The target is dCTP deaminase, dUMP-forming, from Bacillaceae.

Target sequence: MILSGETLKQSIHEERLVITPYKDDSIQPASVDLRLGENFLLVDDMSTPFLSIDEPASYHEMRVATGEIMTIPPQTFMLGTTLEQIRLPDDLTAFVEGRSSIGRLGVFIQNAGWIDPGFAGQITLELFNANRVPVQLEVGMRVCQLVIEQVDQVTNGYSGKYLFQEGATPSRVYMDDDRKEEKRK

Starting binder sequence: DRKKVALNFLKQYYSGINSEDLEKVFDKVYEEFEKTSEDKSITAFYRFFFRNSSDALKKLLSQ

Predicted starting complex, target first:
């Protein structure tokens, strides 16, 4: 069951759900708006001839202050982050939904999975500019919304490889157990 | 102005380099791009810059 805006406000005031920073005007009827954060990662293509699912990639980090413009070059993938940190209790899950107005500019913003119960940290955003021209986004603008759902039964909380992440966090698929068994590198 | 937008991005990308020094490297590479590249698209310029500026920028970062 998706949490309504009133339930979201109550959950945040009770510290059952933590979103930092938070303002009540971020609350929508069935979601909470999240803003573009200050940290971005691009693959360093001068030192990275290809990406491998078995090895960590090398990234160049960029910081862009809130209120300033982040330019996404044409046909470029980068990782970003939300401005907000969140903490979910063990009985809530969440989904990141993009804004259609940004998607219609040919900029795709997503978090590829959902956010598991018990997650704590900033949310990594996957940004892709499909255009042949740069697109400019303002750091601190609303870029997505968090839809929060109650799970029907409490299970194990999140303890995966992205727990307590801060800033944009690269893929850690090389740490998966089935990948570790195949690697003798 | 696509040149200006590209320079602004590169100033943020190479935030550890003095802006005047970066601008000198940028202007040289932009001029070379316009003289030699068959593909004049802005996408081609971003690739050209990263491939043709690394030695000069490494020296500036080591200062």
């Amino acid at each position: 069951m998706i949490l309504s805006g009133e339930t979201l406000k109550q959950s945040i005031h009770e510290e059952r759900l933590v979103i930092t920073p938070y303002k009540d005007d971020s609350i929508q009827p069935a979601s909470v708006d999240l803003r573009l954060g200050e940290n971005f990662l691009l693959v360093d293509d001068m030192s990275t001839p290809f990406l491998s699912i078995d090895e960590p990639a090398s990234y160049h980090e960029m910081r862009v202050a809130t209120g300033e413009i982040m330019t996404i070059p044409p046909q470029t993938f980068m990782l970003g982050t939300t401005l907000e940190q969140i903490r979910l209790p063990d009985d809530l899950t969440a989904f990141v939904e993009g804004r259609s107005s940004i998607g219609r500019l040919g900029v795709f913003i997503q978090n590829a999975g959902w956010i598991d119960p018990g997650f704590a940290g900033q949310i990594t955003l996957e940004l892709f500019n499909a255009n042949r021209v740069p697109v400019q986004l303002e750091v601190g603008m609303r870029v997505c919304q968090l839809v929060i759902e109650q799970v029907d039964q409490v299970t194990n909380g999140y303890s995966g490889k992205y727990l307590f992440q801060e800033g944009a966090t690269p893929s850690r698929v090389y740490m998966d157990d089935d990948r570790k068994e195949e690697k003798r590198k | 102005d696509r040149k200006k937008v590209a320079l602004n991005f590169l100033k943020q990308y190479y935030s550890g380099i003095n802006s005047e020094d970066l601008e000198k490297v940028f202007d040289k590479v932009y001029e070379e791009f316009e003289k030699t590249s068959e593909d004049k698209s802005i996408t081609a310029f971003y690739r050209f810059f990263f491939r043709n500026s690394s030695d000069a920028l490494k020296k500036l970062l080591s200062q």

Nothing here was measured: all structures and binding effects are computed predictions.

Will tyrosine in place of Phe9 and valine in place of Tyr13, both in helix 1, strengthen predicted binding? The starting binder, our baseline, has no reliable pose from which to read contacts.

Result: No, it is predicted to bind less strongly. The candidate also lacks a reliable pose, so the comparison is tentative.

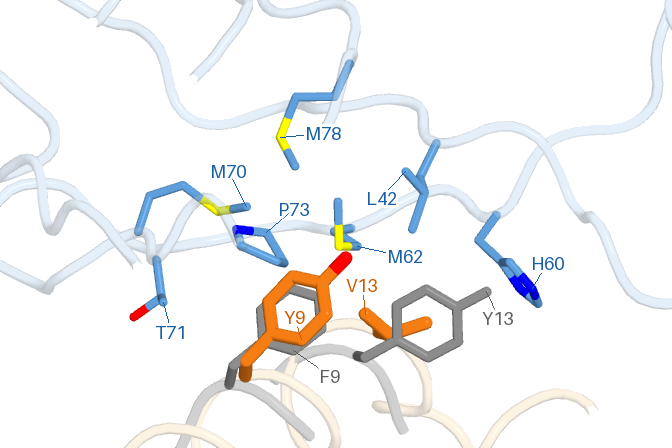
Binder Tyr9 and Val13 with target Leu42, His60, Met62 and Pro73; close-ups show old side chains gray, new ones orange and target residues blue. Each close-up shows one of several predicted models, with close polar atoms joined by dashes; a bond that most other predictions lack is treated as absent in the text.

What is the predicted effect of leucine in place of Val5 and phenylalanine in place of Tyr13? Neither helix 1 residue has known contacts.

Result: A reduction. Neither design docks convincingly, so contacts cannot explain it.

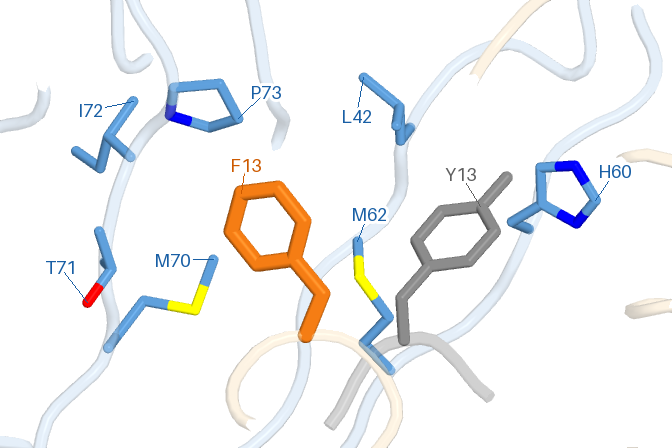
Phenylalanine at binder position 13, with target Leu42, His60 and Met62.

Do valine in place of Phe9 and lysine in place of helix 3's Phe50 make a predicted gain-of-binding candidate? The old rings' partners are unknown.

Result: No, it loses modelled binding. Two aromatic rings are gone, but without a dependable pose the cause is uncertain.

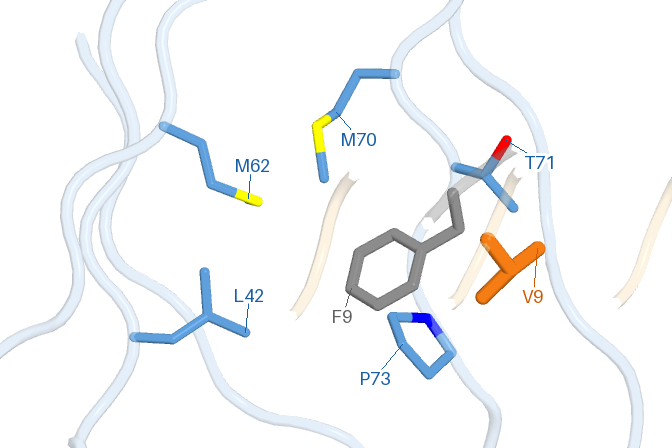
Valine at binder position 9, with target Met70, Thr71 and Pro73.

Is predicted binding lost with methionine in place of Gln12 and histidine in place of Ser54? These sit in helices 1 and 3, with no established contacts.

Result: No, the predicted gain is large, and both edits enter the baseline. A clear pose emerges, with Met12 against target Met62, Val64, Met70 and Thr71, and His54 against target Met46. Flexible, nonpolar methionine probably suits its greasy patch better than a polar amide, though either edit could contribute.

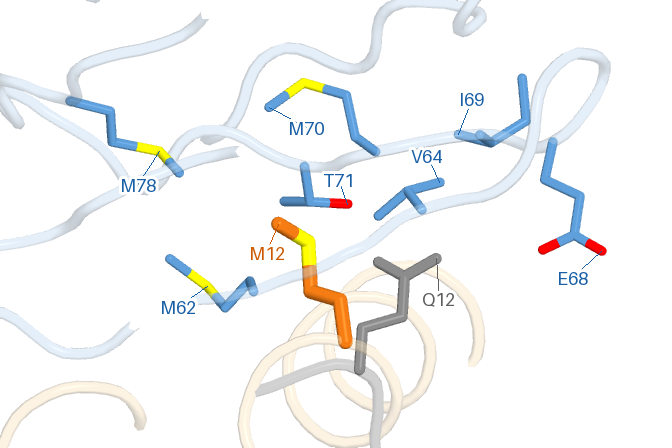
Methionine at binder position 12, with target Met62, Val64, Met70 and Thr71.

Which is predicted to bind more strongly, the baseline or a candidate with lysine in place of Ser19 and arginine in place of Phe50? Ser19, in helix 2, has no stable partner; Phe50 rests on target Pro73, Pro74 and Pro134.

Result: The baseline, in the model. Lys19 finds no partner. The binder shifts, and Arg50 forms salt bridges with target Asp44 and Asp45 and touches target Met46, while binder Tyr46 leaves target Val133 and Pro134. The charge pairs apparently cannot repay the lost nonpolar packing.

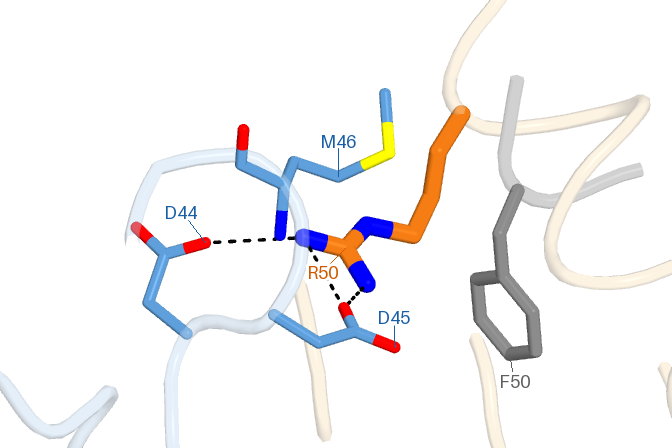
Arginine at binder position 50, with target Asp44, Asp45 and Met46, the two binders superimposed.

Will leucine in place of Phe9 and phenylalanine in place of Met12 tighten modelled binding? Phe9 touches target Thr71 and Pro73, and Met12 covers the patch around target Met62 and Met70.

Result: No, predicted binding is far weaker and the pose becomes unreliable. A rigid ring may fit poorly where methionine could bend, or leucine may cover less than Phe9 did.

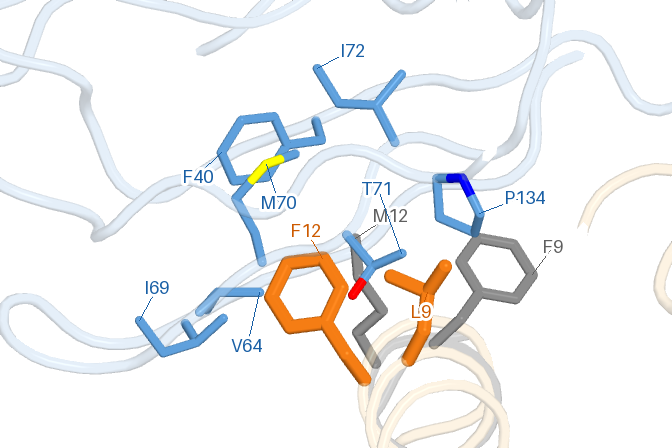
Binder Leu9 and Phe12, superimposed on the baseline pose, with target Val64, Met70 and Thr71.

What happens to predicted binding with leucine in place of Phe49 and serine in place of His54? Of these helix 3 residues, only His54 has a partner, target Met46.

Result: No meaningful shift is predicted, and the baseline stays. Neither new residue holds a contact. His54 seems dispensable here, which points to Met12 as the main source of the earlier gain.

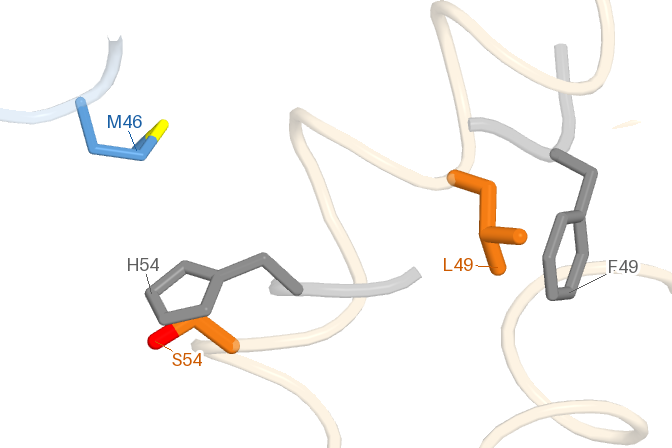
Binder Leu49 and Ser54, with target Met46.

Should leucine in place of Tyr13 and tyrosine in place of Phe50 count as a predicted gain? Tyr13 lies against target Leu42, His60 and Met62, with a backbone hydrogen bond to His60; Phe50 meets the target's prolines.

Result: No, modelled binding falls sharply and no dependable pose remains. Leucine may be too small to replace Tyr13, and the hydroxyl added at 50 may disturb nonpolar packing.

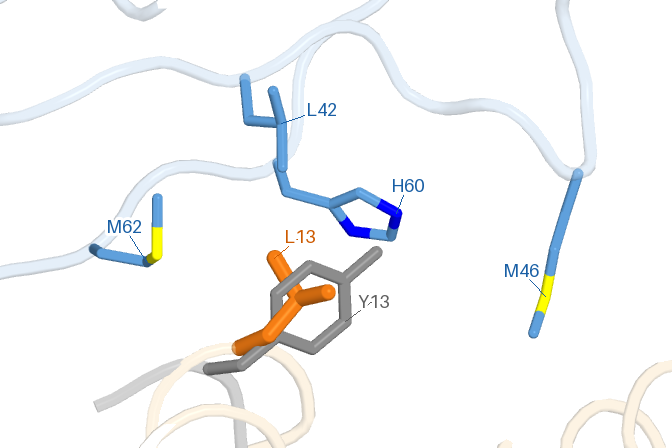
Leucine at binder position 13, with target Leu42, His60 and Met62.

Is modelled binding lost with lysine in place of Asn8 and leucine in place of Tyr13? Tyr13 lies by target His60, while Asn8, also in helix 1, hydrogen-bonds to the backbone of target Ile69 and Thr71 and to the latter's side chain.

Result: Yes, predicted binding declines steeply, and the pose is again uncertain. Lysine probably cannot copy a short amide's bonds to a strand. Leu13 features in both recent losses, making it suspect too, though it is never tested alone.

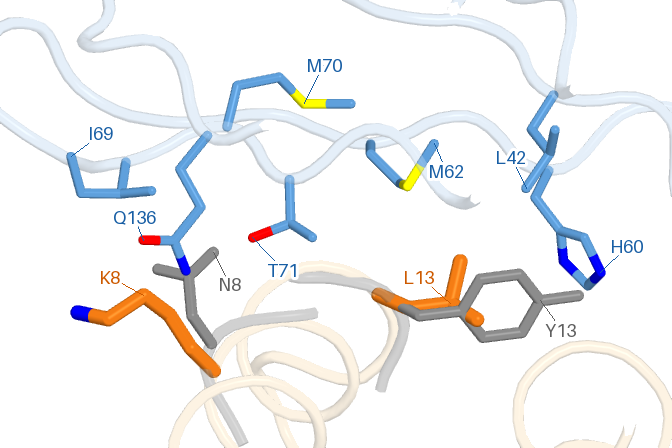
Binder Lys8 and Leu13, with target His60, Met62, Ile69 and Thr71.

How does alanine in place of Lys4 with tryptophan in place of Tyr46 compare with the baseline in predicted binding? Lys4, in helix 1, has no lasting contact; Tyr46, in helix 3, touches target Val133 and Pro134.

Result: The candidate appears stronger in the model and becomes the baseline. Trp46 keeps the same partners and Ala4 has none. The larger ring plausibly covers this nonpolar loop better, although alanine could help by favoring the helix.

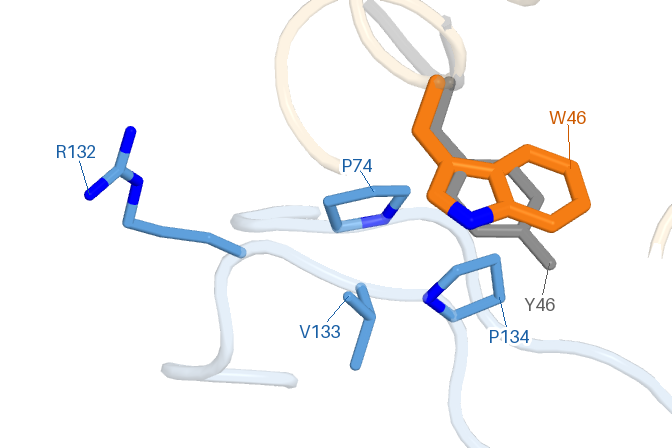
Tryptophan at binder position 46, with target Pro74, Val133 and Pro134.

Will tyrosine in place of Trp46 and serine in place of His54 let the modelled binder engage more strongly? Trp46 touches target Val133 and Pro134, and His54 touches target Met46.

Result: No, far less strongly by prediction. Tyr46 moves to target Pro73, Ser54 makes no stable contact, and binder Asn8 loses its packing against target Ile69. Since Ser54 was tolerated before, losing tryptophan is the likelier cause.

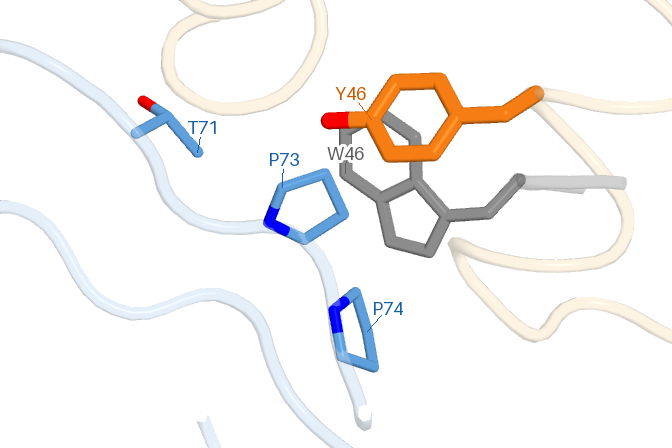
Tyrosine at binder position 46, with target Thr71, Pro73 and Pro74, the two binders superimposed.

What is the predicted outcome of tyrosine in place of Thr43 and leucine in place of Phe50, both in helix 3? Thr43 touches and hydrogen-bonds to target Arg132; Phe50 spans target Pro73, Pro74 and Pro134.

Result: A predicted improvement, and both edits join the baseline. Tyr43 lies against target Pro74, Gln75 and Arg132. Leu50 keeps only target Pro73, which binder Trp46 now reaches as it leaves target Val133. Tyrosine's broad face may outweigh the lost hydrogen bond, but the edits' shares are unknown.

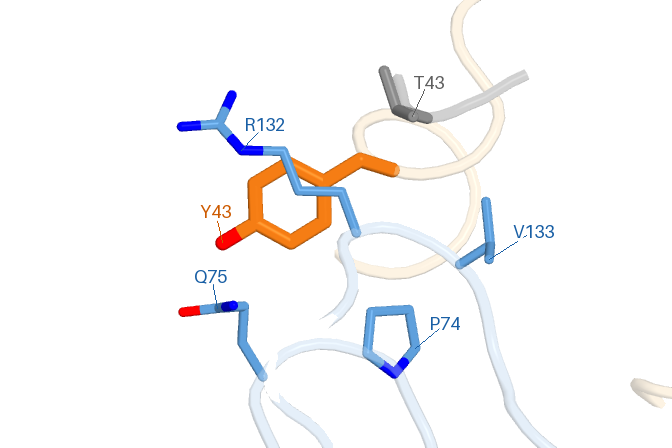
Tyrosine at binder position 43, with target Pro74, Gln75 and Arg132.

Do tyrosine in place of Phe26 and tyrosine in place of Ile42 bring a predicted gain? Phe26, in helix 2, has no regular partner; Ile42, in helix 3, leans on target Val133.

Result: No, the candidate loses modelled binding. Tyr26 remains unengaged, Tyr42 only grazes target Val133, and binder Trp46 loses target Pro73. Compact isoleucine may simply fit better.

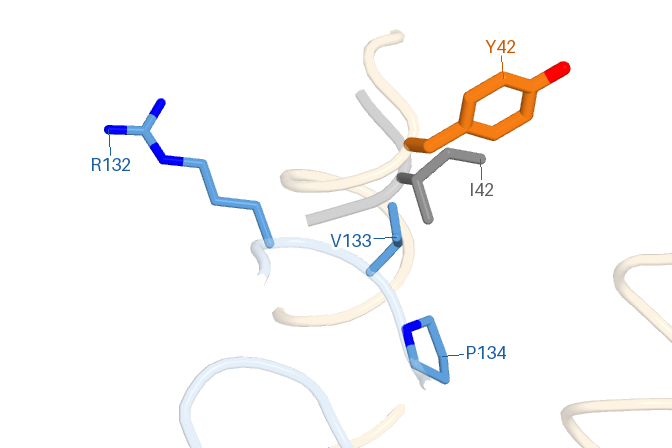
Tyrosine at binder position 42, with target Arg132, Val133 and Pro134.

Is predicted binding lost with glutamine in place of Ser15 and aspartate in place of Glu32? They sit in a loop and helix 2 respectively, without stable target contacts.

Result: No, it is predicted to be preserved, and the baseline stays. Asp32 has no partner, while Gln15 touches target Arg63 and hydrogen-bonds to its backbone. Such a peripheral bond may do little more than replace one with water.

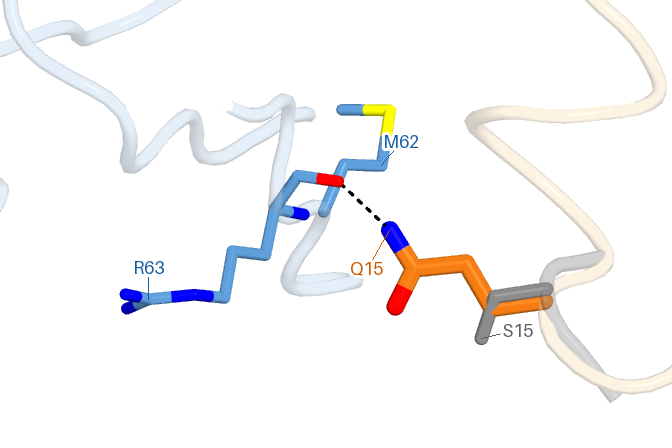
Glutamine at binder position 15, with target Met62 and Arg63.

Which has stronger predicted binding, the baseline or a candidate with aspartate in place of Glu31 and tyrosine in place of Ile42? Glu31, in helix 2, holds no contact; Ile42 meets target Val133.

Result: The model favors the baseline. Asp31 is unengaged and Tyr42 again just brushes target Val133. Binder Tyr43 gains a hydrogen bond to target Gln75, but it and binder Trp46 each lose a proline contact. Two similar losses implicate Tyr42.

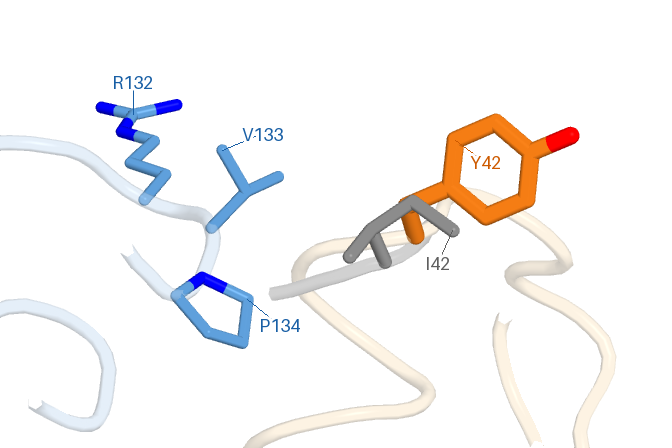
Binder Tyr42 in place of isoleucine, with target Arg132, Val133 and Pro134.

Will aspartate in place of Met12 and asparagine in place of Tyr43 strengthen predicted binding? Met12 touches target Met62, Val64, Met70 and Thr71; Tyr43 touches target Pro74, Gln75 and Arg132.

Result: No, predicted binding is much weaker. Asp12 retains only target Met62 and Val64. Asn43 hydrogen-bonds to target Gln75 and the Arg132 backbone but loses target Pro74. A charge on a greasy patch and a missing ring are both plausible costs.

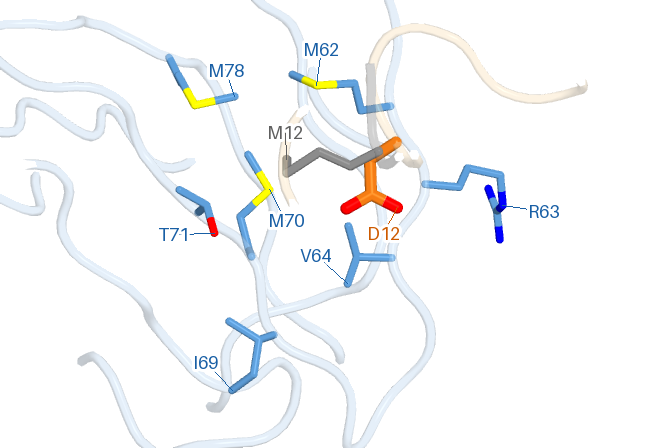
Aspartate at binder position 12, with target Met62, Val64, Met70 and Thr71.

The best design carries Ala4, Met12, Tyr43, Trp46, Leu50 and His54, and is predicted to bind far better than the start, in a well-defined pose.

Final binder sequence: DRKAVALNFLKMYYSGINSEDLEKVFDKVYEEFEKTSEDKSIYAFWRFFLRNSHDALKKLLSQ

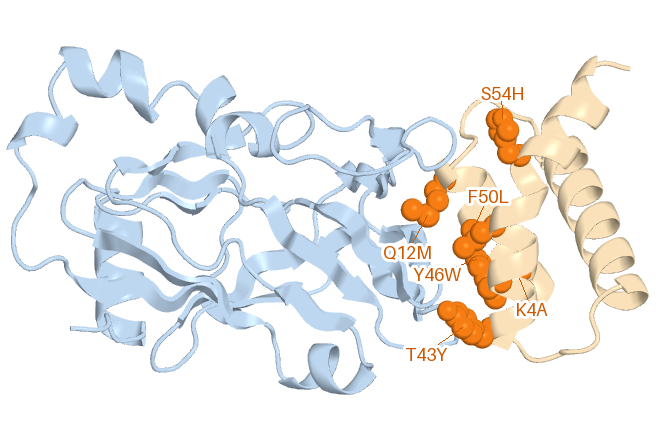
The final complex, with the target pale blue, the binder pale orange and side chains that differ from the start as orange spheres.

The predictions favor a largely nonpolar face on two helices. Helix 1 mainly meets the target's strands. It does best with flexible methionine at 12 against target Met62 and Met70, aromatic Phe9 and Tyr13 on either side, and Asn8's amide bonding to the target backbone. Binder Val5 adds contact with target Pro134 and Gln136.

Helix 3 covers the target's proline-bearing loops. Here the predictions favor compact isoleucine at 42, broad rings at 43 and 46, and a nonpolar residue such as leucine at 50. His54's contribution is less certain.

Because edits came in pairs, these preferences are inferences. They argue against charges at 8, 12 or 50, smaller side chains at 9, 13, 43 or 46, and rings at 12 or 42. Extra hydrogen bonds or salt bridges are not predicted to make up for lost packing.